The target is a lipase from Actinomycetes, possibly a single domain of it: MTIKRGHPHRFAITARDVSFLLDRLTGRHPAWRNAGLIDQSRIAMAGHSIGGSAAVAAMATDPRIRAGIDMDGGVFSPVPAGGLGGRPFMLLGAQESRPGQTGTGEASWDPNWQRLDGWKRWITLDDSNHFTFTDWPTMSDQLGLPPLSPLPGARSVDLTRRYVGAFFDQHLKGVPQPLLDGPSPEAPEVRFHHP

The starting binder is a nanobody, numbered sequentially along its chain rather than by an antibody scheme: QVQLVETGGGLVQAGGSLRLSCVASGGTSSIILMGWFRQAPGKERDFVAGIYLGDGFTYYQDSVKGRFTISRDNAKNTVYLQMNSLKPEDTAVYYCKAQSAGGFTGSDEGVVWGRGTLVTVSS

None of these binders has been made or tested, and every structure and effect on binding is a prediction.

What happens with D55N, when the binder's D55, in CDR2, forms a salt bridge with the target's R66? The variant is predicted to bind far worse than the parent sequence, meaning the best design so far, and has no reliable docking position. Asparagine keeps the size of aspartate but drops its charge, so the pairing with arginine probably matters.

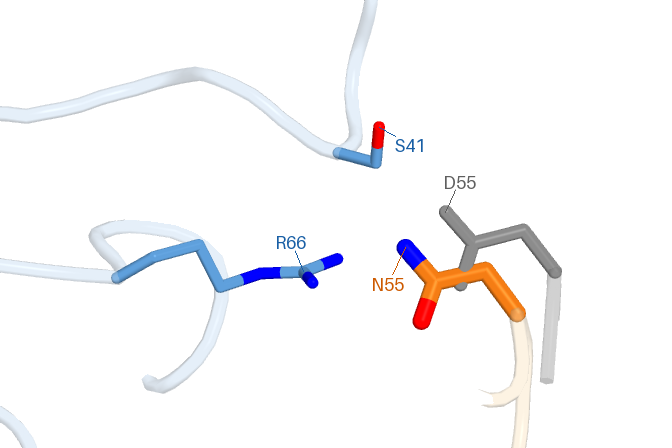
D55N near the target's S41 and R66, with the old side chain in gray, the new one in orange and target residues in blue. These views use one predicted model apiece and draw its polar contacts as dashes; the text follows the consensus of the predictions, so the two can differ.

How does Y52D fare? The binder's Y52, also in CDR2, rests against the target's P63 and R66 and hydrogen-bonds to the P63 backbone. Predicted binding is much worse, and the placement of the binder becomes uncertain. Aspartate could in principle pair with R66, but it seems unable to replace the broad surface of a ring.

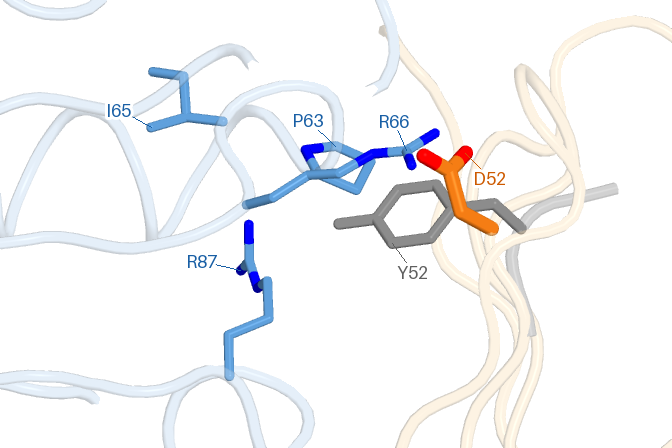
Y52D overlaid on the parent's pose, with the target's P63, R66 and R87.

What does L33R do in CDR1, where the binder's leucine lies against the target's P63? This variant is predicted to bind far worse, with no dependable arrangement of the two proteins. A long, charged side chain is probably a poor match for the nonpolar proline ring.

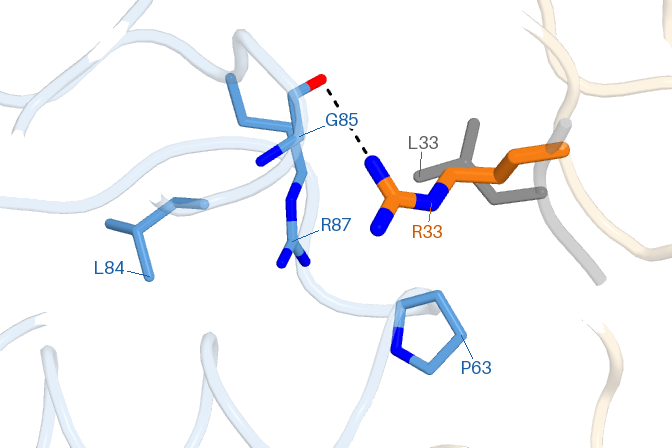
L33R with the target's P63, G85 and R87.

What about F57N, at a CDR2 residue that only grazes the target's R66 and H171? Binding is predicted to be much worse, and no convincing complex forms. Such light contacts do not explain the loss. The phenylalanine may help hold its own loop in shape.

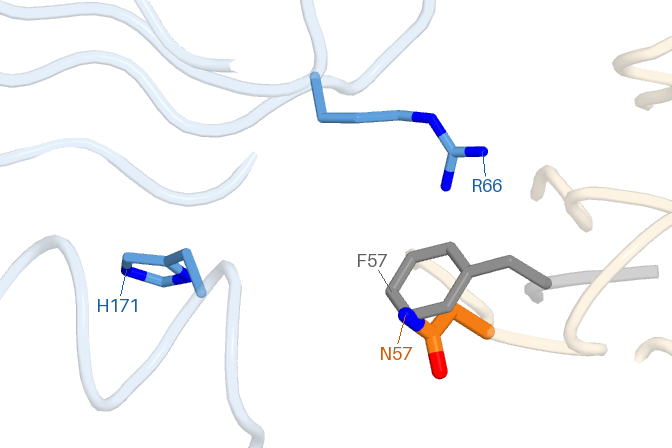
F57N beside the target's R66 and H171.

What is the effect of I32V, given that the binder's I32, in CDR1, touches the target's P63 and R64? The variant is predicted to bind worse. Valine keeps P63 but no longer reaches R64, and the binder's Q99 loses a hydrogen bond to the backbone of the target's A60. Isoleucine's extra carbon apparently helps it span both residues.

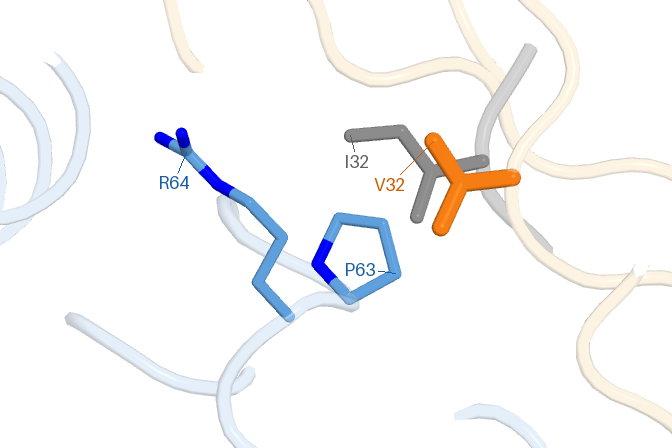
I32V with the target's P63 and R64.

What comes of Y52F+F104Q? The binder's Y52 contacts the target's P63 and R66, while its F104, in CDR3, has no lasting contact. The pair is predicted to bind better and becomes the parent sequence. F52 gives up P63, including the hydrogen bond, and lies against the target's R66 and R87, while Q104 brushes the target's R16 and T61. The binder's L33 gains the target's R87 and its D55 gains S41, though Q99 loses its bond to A60. The tyrosine hydroxyl appears dispensable, but neither mutation can be credited alone.

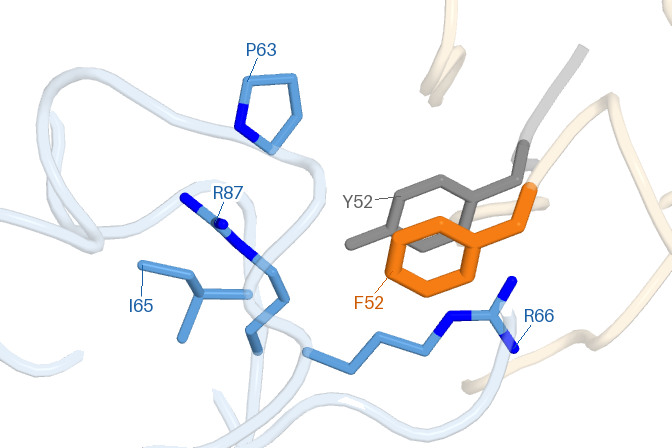
Y52F with the target's P63, R66 and R87.

How does D55H compare, now that the binder's aspartate touches the target's S41 as well as pairing with R66? It is predicted to bind far worse, without settling into a clear position. Histidine is bulkier and, like asparagine, lacks a negative charge, which again points to the salt bridge.

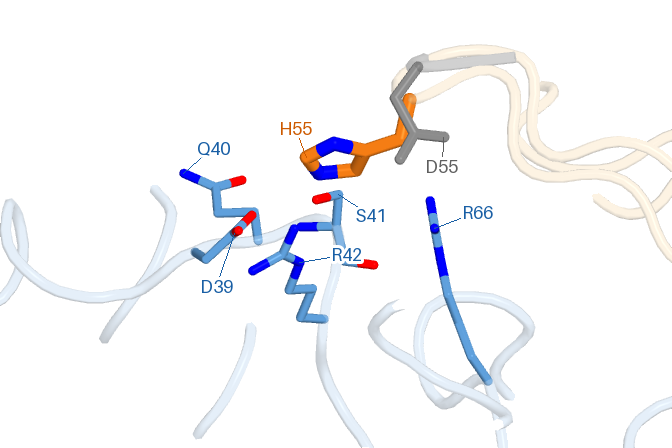
D55H overlaid on the parent's pose, with target residues including S41 and R66.

What does F52L do, where the binder's ring lies against the target's R66 and R87? Much worse binding is predicted, and the docking is unreliable. Leucine is hydrophobic but not flat. An aromatic face can stack against arginine, so hydrophobicity alone is probably not enough here.

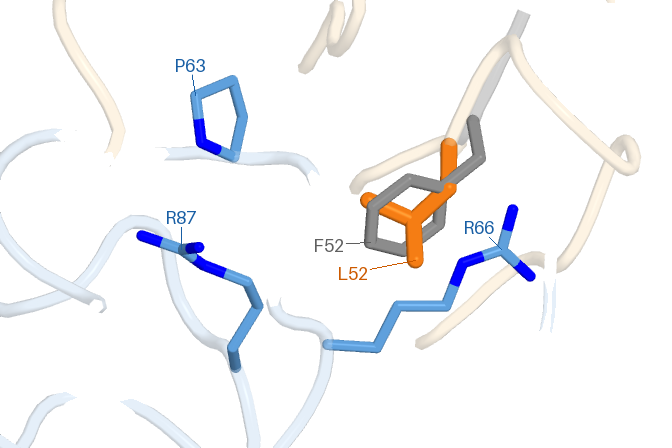
F52L overlaid on the parent's pose, with the target's P63, R66 and R87.

And what of F52G, at that same contact with the target's two arginines? It too is predicted to bind far worse, with no trustworthy placement. Glycine removes the side chain entirely, probably leaving a gap and a looser CDR2.

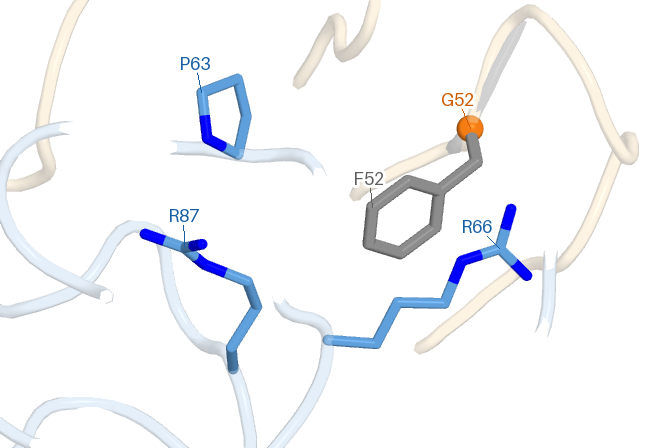
F52G overlaid on the parent's pose, with the target's P63, R66 and R87.

What happens with Y59G? The binder's Y59, in CDR2, hydrogen-bonds to the backbone of the target's G85 and rests on G86 and R87. The variant is predicted to bind much worse and has no well-defined complex. Glycine can supply neither the side-chain hydrogen bond nor the ring, and either loss, or the added flexibility, could be responsible.

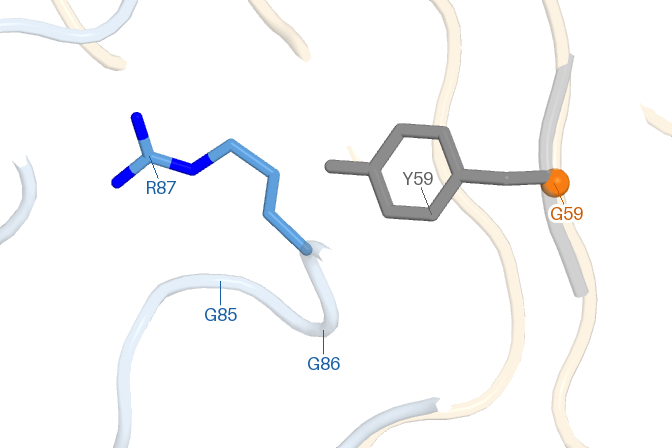
Y59G overlaid on the parent's pose, with the target's G85, G86 and R87.

How does A101Y fare, at a CDR3 alanine that just brushes the target's P63? It is predicted to bind better, and the mutation is carried forward. The tyrosine contacts the target's S19, D23, D62, P63 and R64, forming hydrogen bonds with D23 and R64. A large ring with a polar tip seems well suited to this mostly polar patch, which alanine is too short to reach.

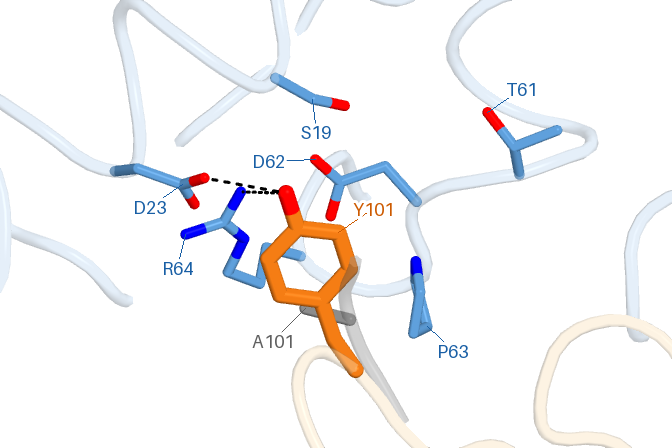
A101Y with the target's S19, D23, D62, P63 and R64.

What about L33Q, with the binder's leucine now touching the target's P63 and R87? Predicted binding is far worse. Glutamine loses both contacts and only skims the target's G85. The binder's D55 gains a hydrogen bond to the target's S41 and its F57 meets H171 and L172, but its Y101 loses S19. The binder appears to shift without the nonpolar contact, and the new interactions do not compensate.

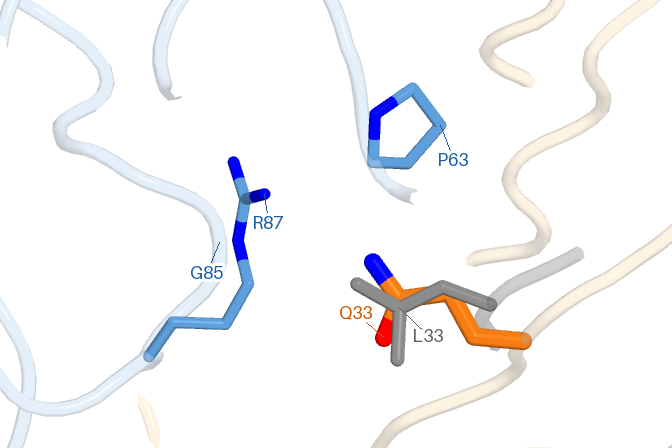
L33Q with the target's P63, G85 and R87.

What does L33H do to the same contacts with the target's P63 and R87? The variant is predicted to bind much worse, and its position on the target is uncertain. Histidine, like arginine and glutamine, brings polar atoms to a spot that seems to favor a compact hydrocarbon side chain.

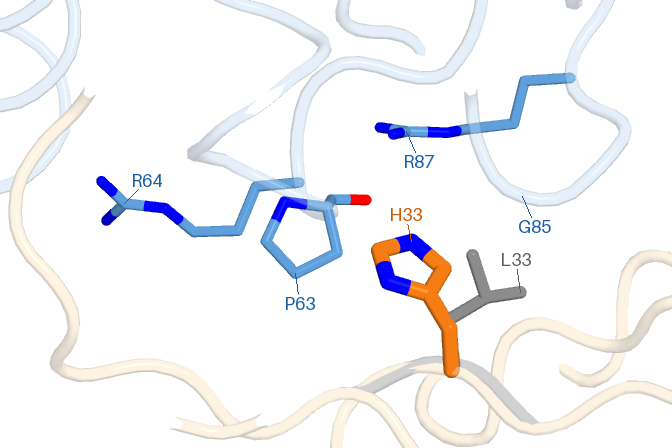
L33H overlaid on the parent's pose, with the target's P63, G85 and R87.

What is the effect of Y101P, where the binder's tyrosine spans the target's S19, D23 and D62 to R64, hydrogen-bonding to D23 and R64? It is predicted to bind worse. Proline touches only P63. The binder's G102 picks up a backbone hydrogen bond with the target's T61, and its T105 meets the target's S77, but these apparently cannot replace the tyrosine's reach and polar bonds.

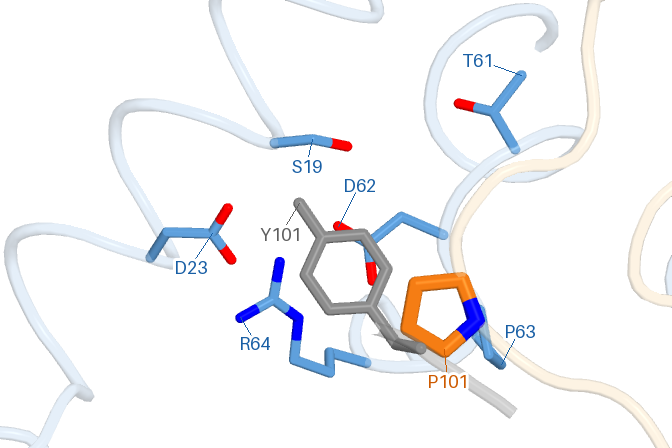
Y101P with the target's S19, D23, D62, P63 and R64.

What comes of K97R, at a CDR3 lysine in faint contact with the target's G82 and G85? Better binding is predicted, so this variant becomes the parent sequence. The arginine settles against G85, and the binder's E109 gains contact with the target's P80. The charge is unchanged, so the benefit may come from arginine's broad, flat end lying against a glycine-rich loop with exposed backbone.

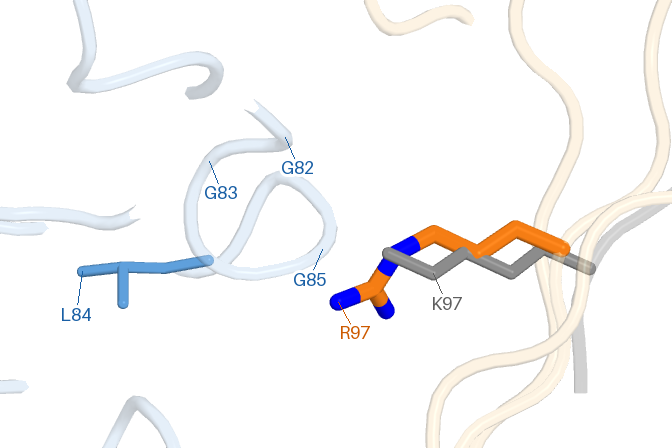
K97R with the target's G82, G83, L84 and G85.

How does L33F+F52V compare, when the binder's L33 touches the target's P63 and R87 and its F52 touches R66 and R87? The pair is predicted to bind far worse, with no credible docking. Losing the ring at 52 fits the earlier results, and phenylalanine may crowd position 33, but the two effects cannot be separated.

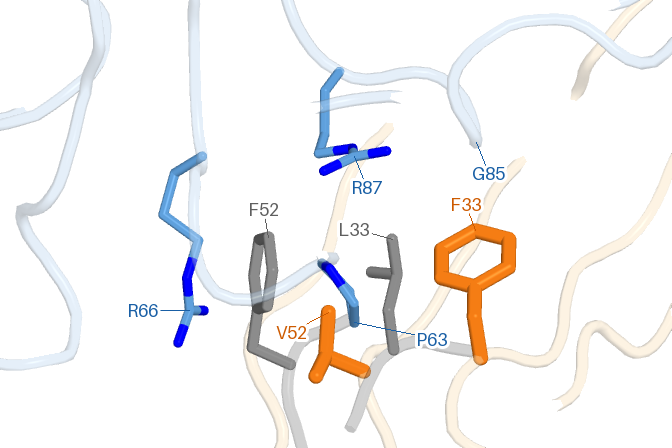
L33F+F52V with the target's P63, R66, G85 and R87.

What happens with Q99N? In the current parent, the binder's Q99, in CDR3, touches the target's P63 and again hydrogen-bonds to the A60 backbone. The variant is predicted to bind about equally well, and the parent sequence stays. The shorter asparagine keeps P63 but loses the hydrogen bond, while the binder's R97 and E109 lose the target's G85 and P80. The contacts do not explain why this costs so little, though the bond to A60 appears optional.

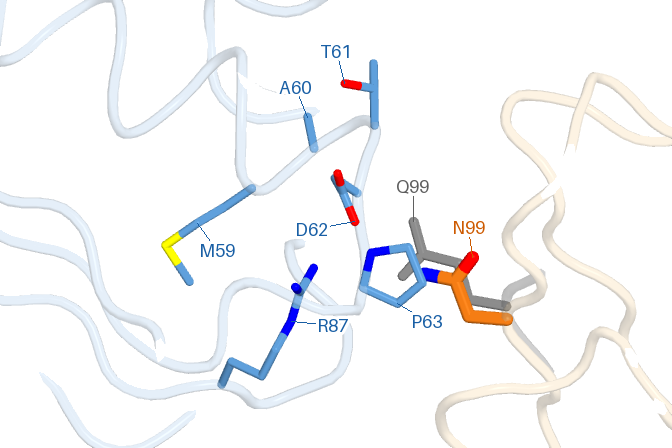
Q99N with target residues including A60 and P63.

What does L33R do in this parent, where the binder's leucine contacts the target's P63 and R87? Once more the variant is predicted to bind far worse, with no reliable placement. The mutations gained elsewhere do not rescue it. Arginine probably fits poorly against the proline and may also be repelled by R87.

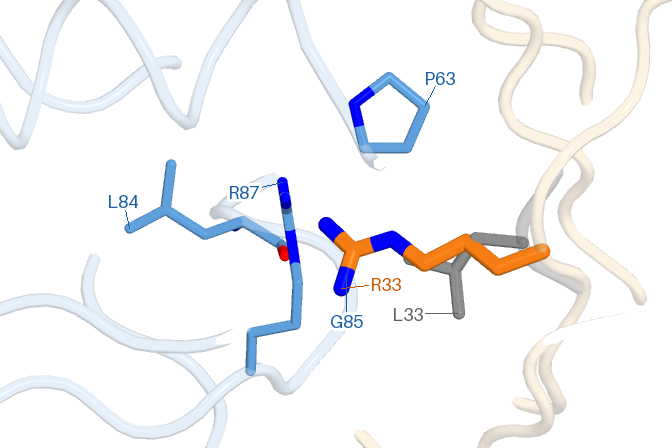
L33R overlaid on the parent's pose, with the target's P63, G85 and R87.

Which design comes out best overall? It carries Y52F+K97R+A101Y+F104Q and is predicted to bind far better than the starting nanobody, with a confidently modelled interface.

Its sequence is: QVQLVETGGGLVQAGGSLRLSCVASGGTSSIILMGWFRQAPGKERDFVAGIFLGDGFTYYQDSVKGRFTISRDNAKNTVYLQMNSLKPEDTAVYYCRAQSYGGQTGSDEGVVWGRGTLVTVSS

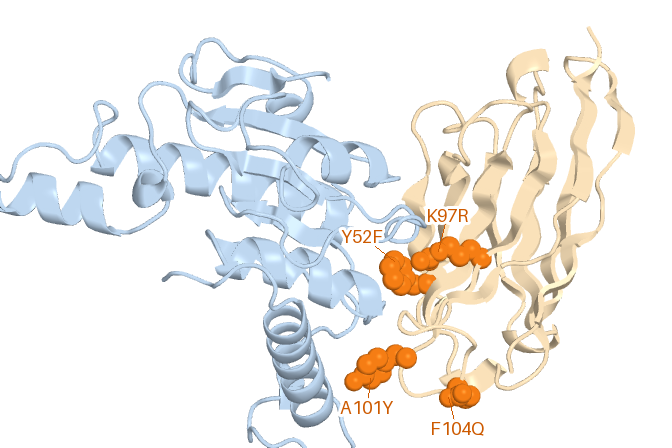
The whole final complex, with the target in pale blue, the binder in pale orange and the side chains that differ from the start as orange spheres.

So what does this target want from a binder? The predictions favor covering the target's P63, R64, R66 and G85 to R87. On the binder, that means isoleucine at 32 and leucine at 33 against P63, an aromatic ring at 52 against R66 and R87, and a negative charge at 55 to pair with R66. They also favor tyrosine at 59 and arginine at 97 along the glycine-rich loop, where the binder's framework residues F37 and F47 rest too, and tyrosine at 101 to reach the target's D23 and R64. Position 99 accepts either glutamine or asparagine, and glutamine at 104 is supported only alongside Y52F.

The predictions argue against polar or charged side chains at binder position 33, nonaromatic ones at 52, loss of the charge at 55, and smaller residues at 32, 59 or 101. They also favor keeping the binder's F57, despite how little of the target it touches.